The target was a DUF982 domain-containing protein from Mesorhizobium. Its binding site combined a loop near the N-terminus, the helical stretch after it, and a second helical patch further along the chain.

Target sequence: MKGSRPVISLLDFDILSRALTSAIRESPESDSMVQARELVCLYTGKKSADQNLIAALLHASRAQLDVEASKTNRPARID

Starting antibody Fv: VH: EVQLVQSGAEVKKPGESLKISCKGSGYTSTNYLIGWVRQMPGKGLEWMGIISIFISYPRYSPSFQGQVTISADKSITTAYLQWSSLKASDTAMYYCARMDMFEGRYAFHLWGQGTLVTVSS VL: DIVMTQTPLSSPVTLGQPASISCRSSQSLLFNDGYNELSWLQQRPGQPPRLLIYEASNRASGVPDRFSGSGAGTDFTLKISRVEAEDVGVYYCMQSLQYPPTFGGGTKVEIK

Predicted structure:
Amino acid sequence: MKGSRPVISLLDFDILSRALTSAIRESPESDSMVQARELVCLYTGKKSADQNLIAALLHASRAQLDVEASKTNRPARID
Amino acid sequence: EVQLVQSGAEVKKPGESLKISCKGSGYTSTNYLIGWVRQMPGKGLEWMGIISIFISYPRYSPSFQGQVTISADKSITTAYLQWSSLKASDTAMYYCARMDMFEGRYAFHLWGQGTLVTVSS
Amino acid sequence: DIVMTQTPLSSPVTLGQPASISCRSSQSLLFNDGYNELSWLQQRPGQPPRLLIYEASNRASGVPDRFSGSGAGTDFTLKISRVEAEDVGVYYCMQSLQYPPTFGGGTKVEIK
Repeated sequence: MKGSRPVISLLDFDILSRALTSAIRESPESDSMVQARELVCLYTGKKSADQNLIAALLHASRAQLDVEASKTNRPARID
Repeated sequence: EVQLVQSGAEVKKPGESLKISCKGSGYTSTNYLIGWVRQMPGKGLEWMGIISIFISYPRYSPSFQGQVTISADKSITTAYLQWSSLKASDTAMYYCARMDMFEGRYAFHLWGQGTLVTVSS
Repeated sequence: DIVMTQTPLSSPVTLGQPASISCRSSQSLLFNDGYNELSWLQQRPGQPPRLLIYEASNRASGVPDRFSGSGAGTDFTLKISRVEAEDVGVYYCMQSLQYPPTFGGGTKVEIK
């Protein structure tokens, strides 16, 4: 029957969220929403990106950055 | 995406470096994941790490973090597994596997034939 | 890491009789789209692993229908309805829900 799976797996999501965190860290002046959209489009090969996926990636990346800040006693960076 | 072809068997001494390869065939305009799996003689399967070919971003299983380097060259659809200094305990069969992310189904459908690495003095 | 536990470790089976392999995960493998991220692999002697079942119950291309997968959440089963000589080998379950993916310890199926 019409089975609808997400665009990416959880393994793909983990890799993307880590790549996004790295991109934010390297270019803190850039708009993180734009960085997330570009990564999703690159990863999927599509010209547009699912907005819920973008939001989920930004949330996961924020959590990853918060963990990094707590290990270094620095304030967590916002998107 | 028809098959994964791994580089040939290696016989090495402790302390030597080694880089083995896993080459995919087929179309490369979309991303996929390549994972490396170790099987020590007479033992089960263990994931070493996974890499996204298109963005060339590796993730390592904890016990392999810092022990190997996983890399990719998307222009030739190839992933690599690399040691800077081999140990006798690295003697094992090494497999690569590929997960497609655009089929609507997520599974490691493709497995390479394996690369036997023997490290002995 | 999600720990995958397989039983039995060895399953000697008479030709033509069924075999049943159990896999239990330390966490639910149910993804939020309603699919369980559990695969079964077969490794025949001297051969690379081969995908048999993915998403707990879907047979991979070219896999005979005597292989079936069932289960959900943390408990999964692979069944071979009538074991043939070519089914000798080690069977692994594997989760791909979260990083890192992990294997069960394997179950050796052999003819007695």

Every structure and outcome here came from computational prediction, and nothing was measured in the lab. Numbering runs sequentially along each chain. Antibody residues are marked heavy or light, and all others belong to the target.

In the starting model, light Asp33, Glu37 and Glu55 formed salt bridges with the target's Arg5. Light CDR3 covered Leu10 and Leu11, while heavy CDR2 reached from Asp14, Ile15 and Arg18 across to Leu42 and Tyr43. Each mutant was made from, and compared with, the best design up to that point, called the reference.

The first mutant changed heavy methionine 101 to threonine in CDR3, and predicted binding stayed about level. The methionine had no consistent partner, whereas the shorter threonine rested against Tyr43, and heavy Glu103 gained a salt bridge with Lys46. Packing on Ile8, Asp12 and Ile15 was reduced elsewhere, which may have cancelled those gains. The starting design remained the reference.

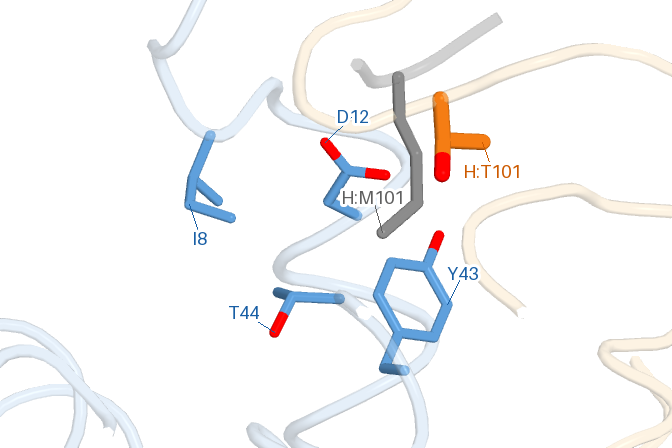
Heavy methionine 101 (gray) to threonine (orange), with target Ile8, Asp12, Tyr43 and Thr44 in blue. Dashes in these pictures mark polar contacts in a single prediction; some don't hold up in repeat predictions, and the text doesn't count them.

Changing heavy phenylalanine 54 to serine in CDR2 gave a better predicted binder. The ring had only grazed Leu42, but the serine hydrogen-bonded to the backbone of Leu42 and Tyr43, as heavy Asn31 now did too. Exposed backbone offers polar groups that a hydroxyl can satisfy and a phenyl ring cannot, so a small polar residue probably fitted better, despite some lost packing nearby. This mutant became the reference.

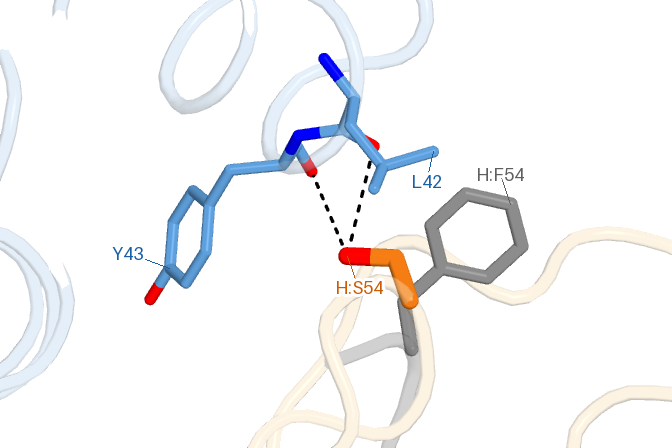
Heavy phenylalanine 54 to serine, beside target Leu42 and Tyr43.

With light proline 101 to arginine in CDR3, predicted affinity fell sharply. The proline had lain against Leu11. The mutant bound in a different pose, with the arginine hydrogen-bonded to the backbone of Gly45. A long, charged side chain was presumably hard to accommodate beside the hydrophobic leucine, and the replacement was dropped.

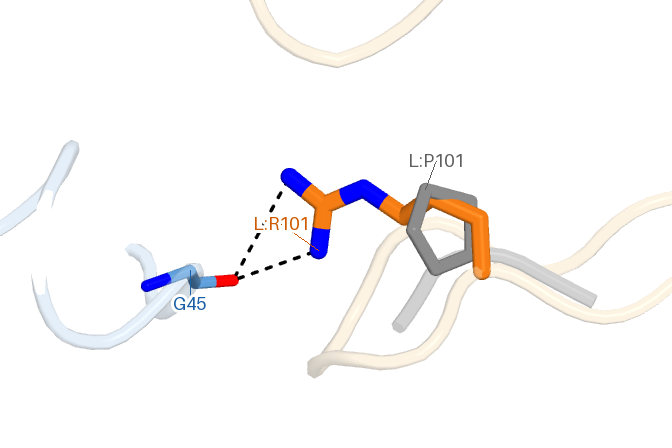
Light proline 101 to arginine, with target Gly45 and the old binder laid onto the new pose.

Heavy methionine 101 to threonine came up again, now alongside heavy Ser54, and the modelled interface improved. Both side chains touched Tyr43 in this background, so the difference seemed to lie with their neighbours. The backbone of heavy Phe102 gained a hydrogen bond to Asp12 and heavy Glu103 paired with Lys46, although some hydrogen bonds to Leu42 and Tyr43 disappeared. The compact, branched threonine may have helped the loop settle. It joined the reference, showing that a replacement's value can depend on the surrounding sequence.

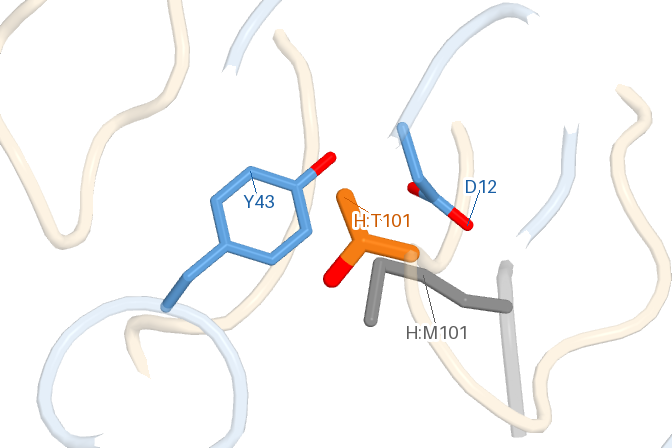
Heavy methionine 101 to threonine, with target Asp12 and Tyr43.

Light serine 96 to valine, in CDR3, left predicted affinity essentially unchanged. Either residue only brushed Leu11, so the added hydrophobic surface apparently had little to cover. Packing on Leu11 and Tyr43 increased elsewhere, while heavy Ser54 lost its hydrogen bond to Leu42. The reference kept light Ser96.

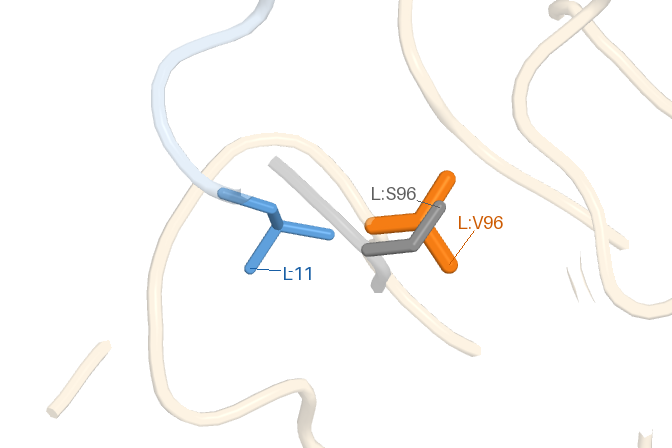
Light serine 96 to valine, near target Leu11.

The mutant carrying light phenylalanine 31 to tyrosine in CDR1 was a comparable predicted binder. Tyrosine preserved the ring's contacts with Ser9 and Leu10, extended them to Val7 and Ile8, and hydrogen-bonded to the Ile8 backbone. Heavy Ser54 again let go of Leu42. The richer local contacts brought no net benefit, and the replacement was not kept.

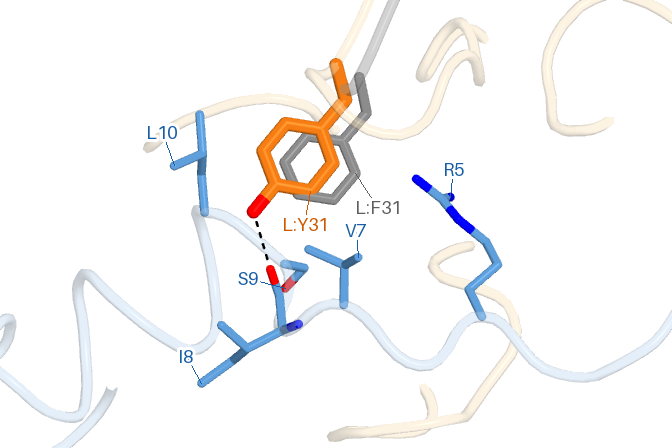
Light phenylalanine 31 to tyrosine, with target Arg5, Val7, Ile8, Ser9 and Leu10.

Predicted binding was weaker after heavy threonine 101 to tryptophan. The indole retained contact with Tyr43 and also reached Thr44, but the backbone hydrogen bond from heavy Phe102 to Asp12 was lost. Methionine had lacked that bond too, suggesting that larger residues here interfered with how the loop sat. Threonine stayed.

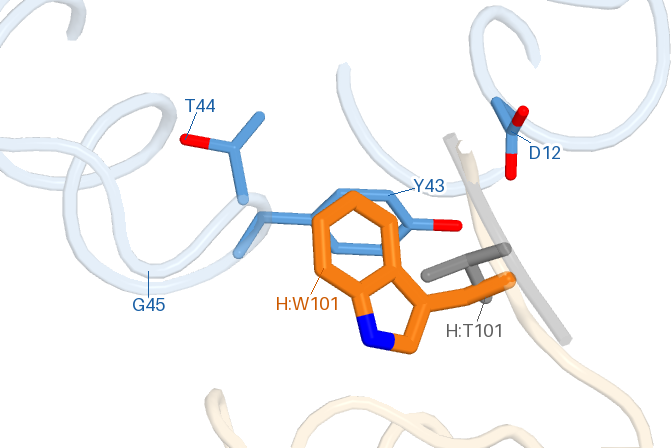
Heavy threonine 101 to tryptophan, with target Asp12, Tyr43, Thr44 and Gly45.

Further along that loop, heavy tyrosine 106 to tryptophan produced a poorer predicted binder. Tyrosine had leaned on Arg5 and Ser9 while hydrogen-bonding to the Val7 backbone. Tryptophan added packing against Pro6 and Ile8 but gave up that bond, and the hydrogen bonds from heavy Ser54 and heavy Phe102 went as well. A broader ring seemed a poor exchange for a well-placed hydroxyl, and the reference was unchanged.

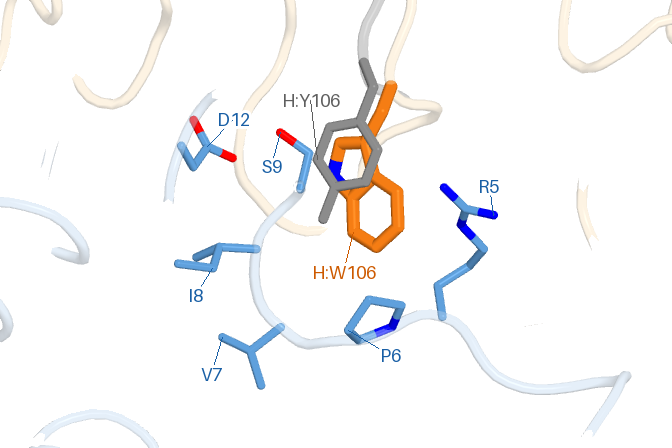
Heavy tyrosine 106 to tryptophan, with target Arg5 through Ser9 and Asp12.

The modelled interface deteriorated with light leucine 97 to valine in CDR3. Leucine had nestled against the target's Leu10, whereas valine, a carbon shorter, merely skimmed Leu10 and Leu11. This hydrophobic contact probably needed the longer reach, and leucine remained.

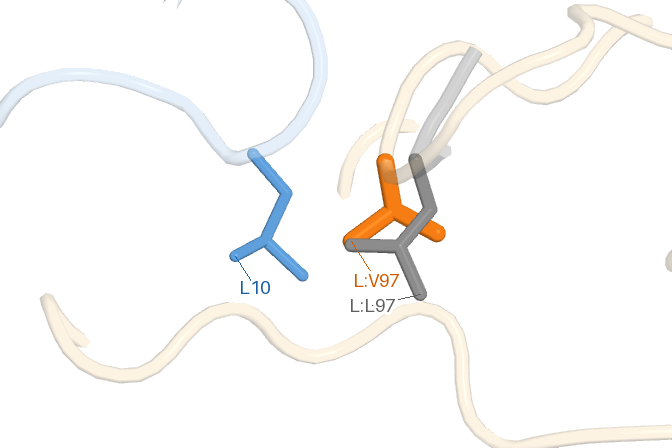
Light leucine 97 to valine, beside target Leu10.

Heavy glutamate 103 to glycine, in CDR3, made little difference to predicted binding. The glutamate had provided the Lys46 salt bridge and a backbone hydrogen bond with Arg5, while glycine hardly met the target. Heavy Phe102 also traded its Asp12 bond for packing against Val7. The contacts did not explain why these losses cost so little. The mutant was not carried forward.

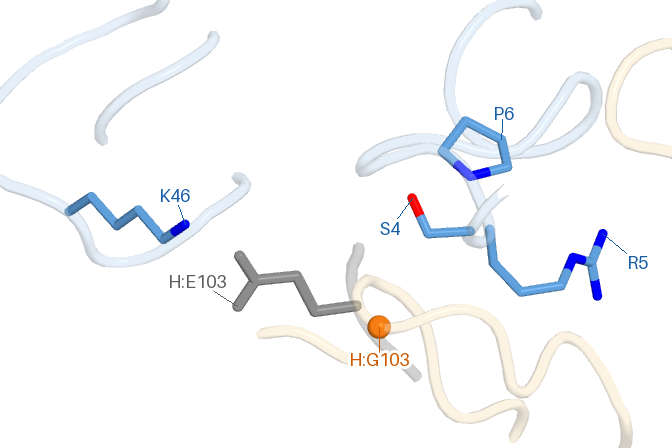
Heavy glutamate 103 to glycine, with target Ser4, Arg5, Pro6 and Lys46.

Heavy isoleucine 55 to tyrosine, in CDR2, gave a far poorer predicted binder. Isoleucine had fitted against the hydrophobic patch of Leu39, Leu42 and Tyr43. The mutant could not be placed reliably on the target, so its contacts were unknown. Tyrosine may have been too large or too polar for the patch, and it was discarded.

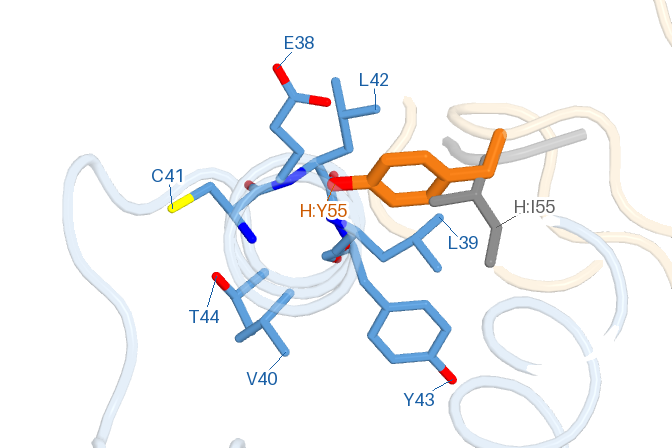
Heavy isoleucine 55 to tyrosine, with the mutant laid onto the earlier design's pose beside target Glu38 through Thr44.

In the same loop, predicted affinity fell with heavy serine 52 to asparagine. Both residues lay against Tyr43, but heavy Tyr57 lost a hydrogen bond to the Arg18 backbone, and heavy Phe102 lost its bond to Asp12. The bulkier amide may have nudged the surrounding loops out of position. Serine was retained.

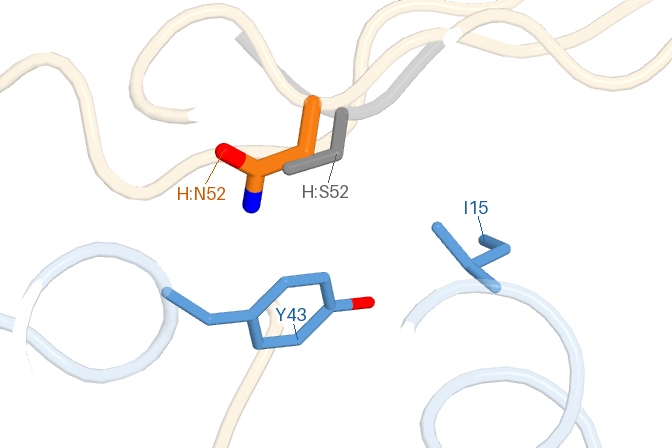
Heavy serine 52 to asparagine, with target Ile15 and Tyr43.

With light proline 101 to leucine, predicted affinity rose. In the reference at this stage, the proline had no consistent target contact, whereas leucine reached Leu11. Heavy Leu33 also gained packing on Tyr43 and heavy Tyr106 on Asp12, while heavy CDR2 gave up contacts with Ile15 and Arg18. Unlike arginine, leucine offered extra reach without a charge, which likely suited this nonpolar spot. This mutant became the reference.

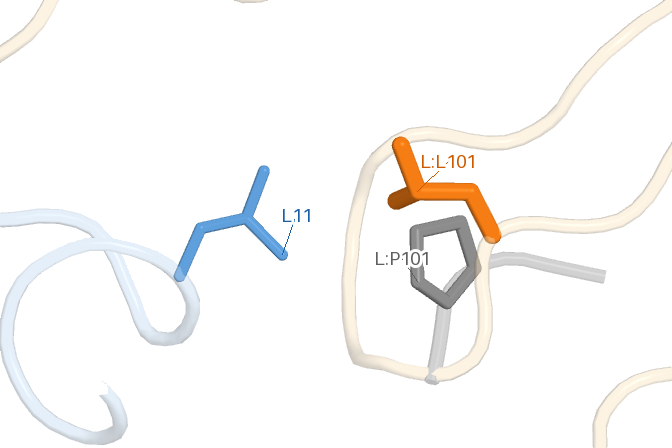
Light proline 101 to leucine, beside target Leu11.

Predicted binding held steady after heavy arginine 105 to glycine in CDR3. The arginine had only fleeting contact with Gly3, as the glycine did with Arg5, consistent with a peripheral position. Heavy Phe102 lost its hold on Asp12 and Thr44, and the Lys46 salt bridge disappeared, again without a clear penalty. The reference kept its arginine.

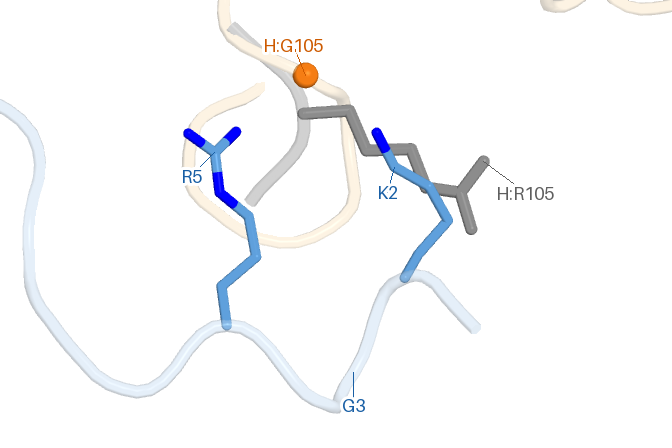
Heavy arginine 105 to glycine, with target Lys2, Gly3 and Arg5.

Light tyrosine 99 to leucine, in CDR3, yielded a similar predicted binder. Leucine covered Leu11 and Asp14 as tyrosine had, so the aromatic ring appeared dispensable. Heavy Tyr57 gained contacts with Arg18 and Ser22, while light Leu101 slipped off Leu11. The replacement was not adopted.

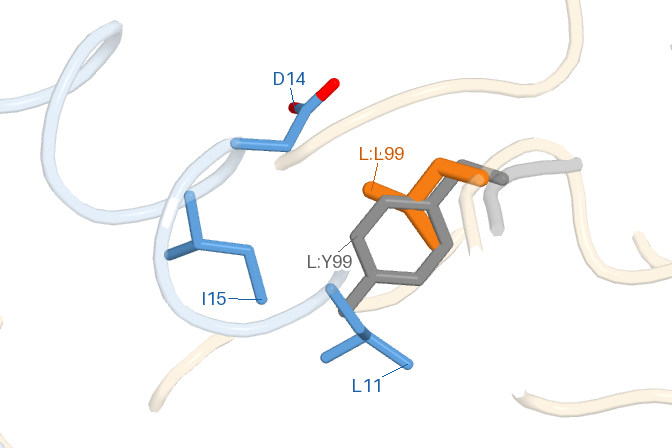
Light tyrosine 99 to leucine, with target Leu11, Asp14 and Ile15.

The best design therefore combined heavy phenylalanine 54 to serine, heavy methionine 101 to threonine and light proline 101 to leucine. It was a far better predicted binder than the start, with a confidently modelled interface.

Final sequence: VH: EVQLVQSGAEVKKPGESLKISCKGSGYTSTNYLIGWVRQMPGKGLEWMGIISISISYPRYSPSFQGQVTISADKSITTAYLQWSSLKASDTAMYYCARMDTFEGRYAFHLWGQGTLVTVSS VL: DIVMTQTPLSSPVTLGQPASISCRSSQSLLFNDGYNELSWLQQRPGQPPRLLIYEASNRASGVPDRFSGSGAGTDFTLKISRVEAEDVGVYYCMQSLQYPLTFGGGTKVEIK

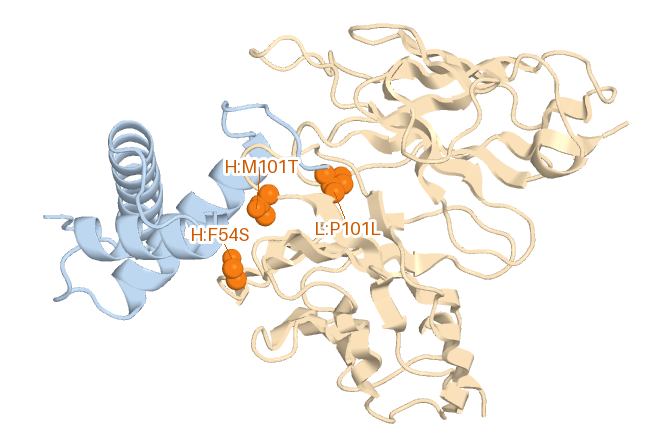
The whole final complex, with the target pale blue, the binder pale orange and the side chains that differ from the start as orange spheres.

Overall, the predictions favored aliphatic side chains of suitable length on the target's hydrophobic patches: light Leu97 on Leu10, light Leu101 by Leu11, and heavy Ile55 on Leu39, Leu42 and Tyr43. Around Tyr43 they preferred small hydroxyl-bearing residues, namely heavy Ser52, heavy Ser54 and, once that serine was present, heavy Thr101. Heavy Tyr106 suited the N-terminal loop better than tryptophan did. The acidic light-chain cluster around Arg5 and the salt bridge from heavy Arg59 to Asp12 were present in both the starting and final models, but were never varied.

Light positions 31, 96 and 99 and heavy positions 103 and 105 tolerated the replacements tried, and neither the Lys46 salt bridge nor the backbone bond to Asp12 appeared essential alone. The predictions argued against adding bulk around Tyr43, shortening light Leu97 and, most strongly, placing tyrosine at heavy 55 or arginine at light 101.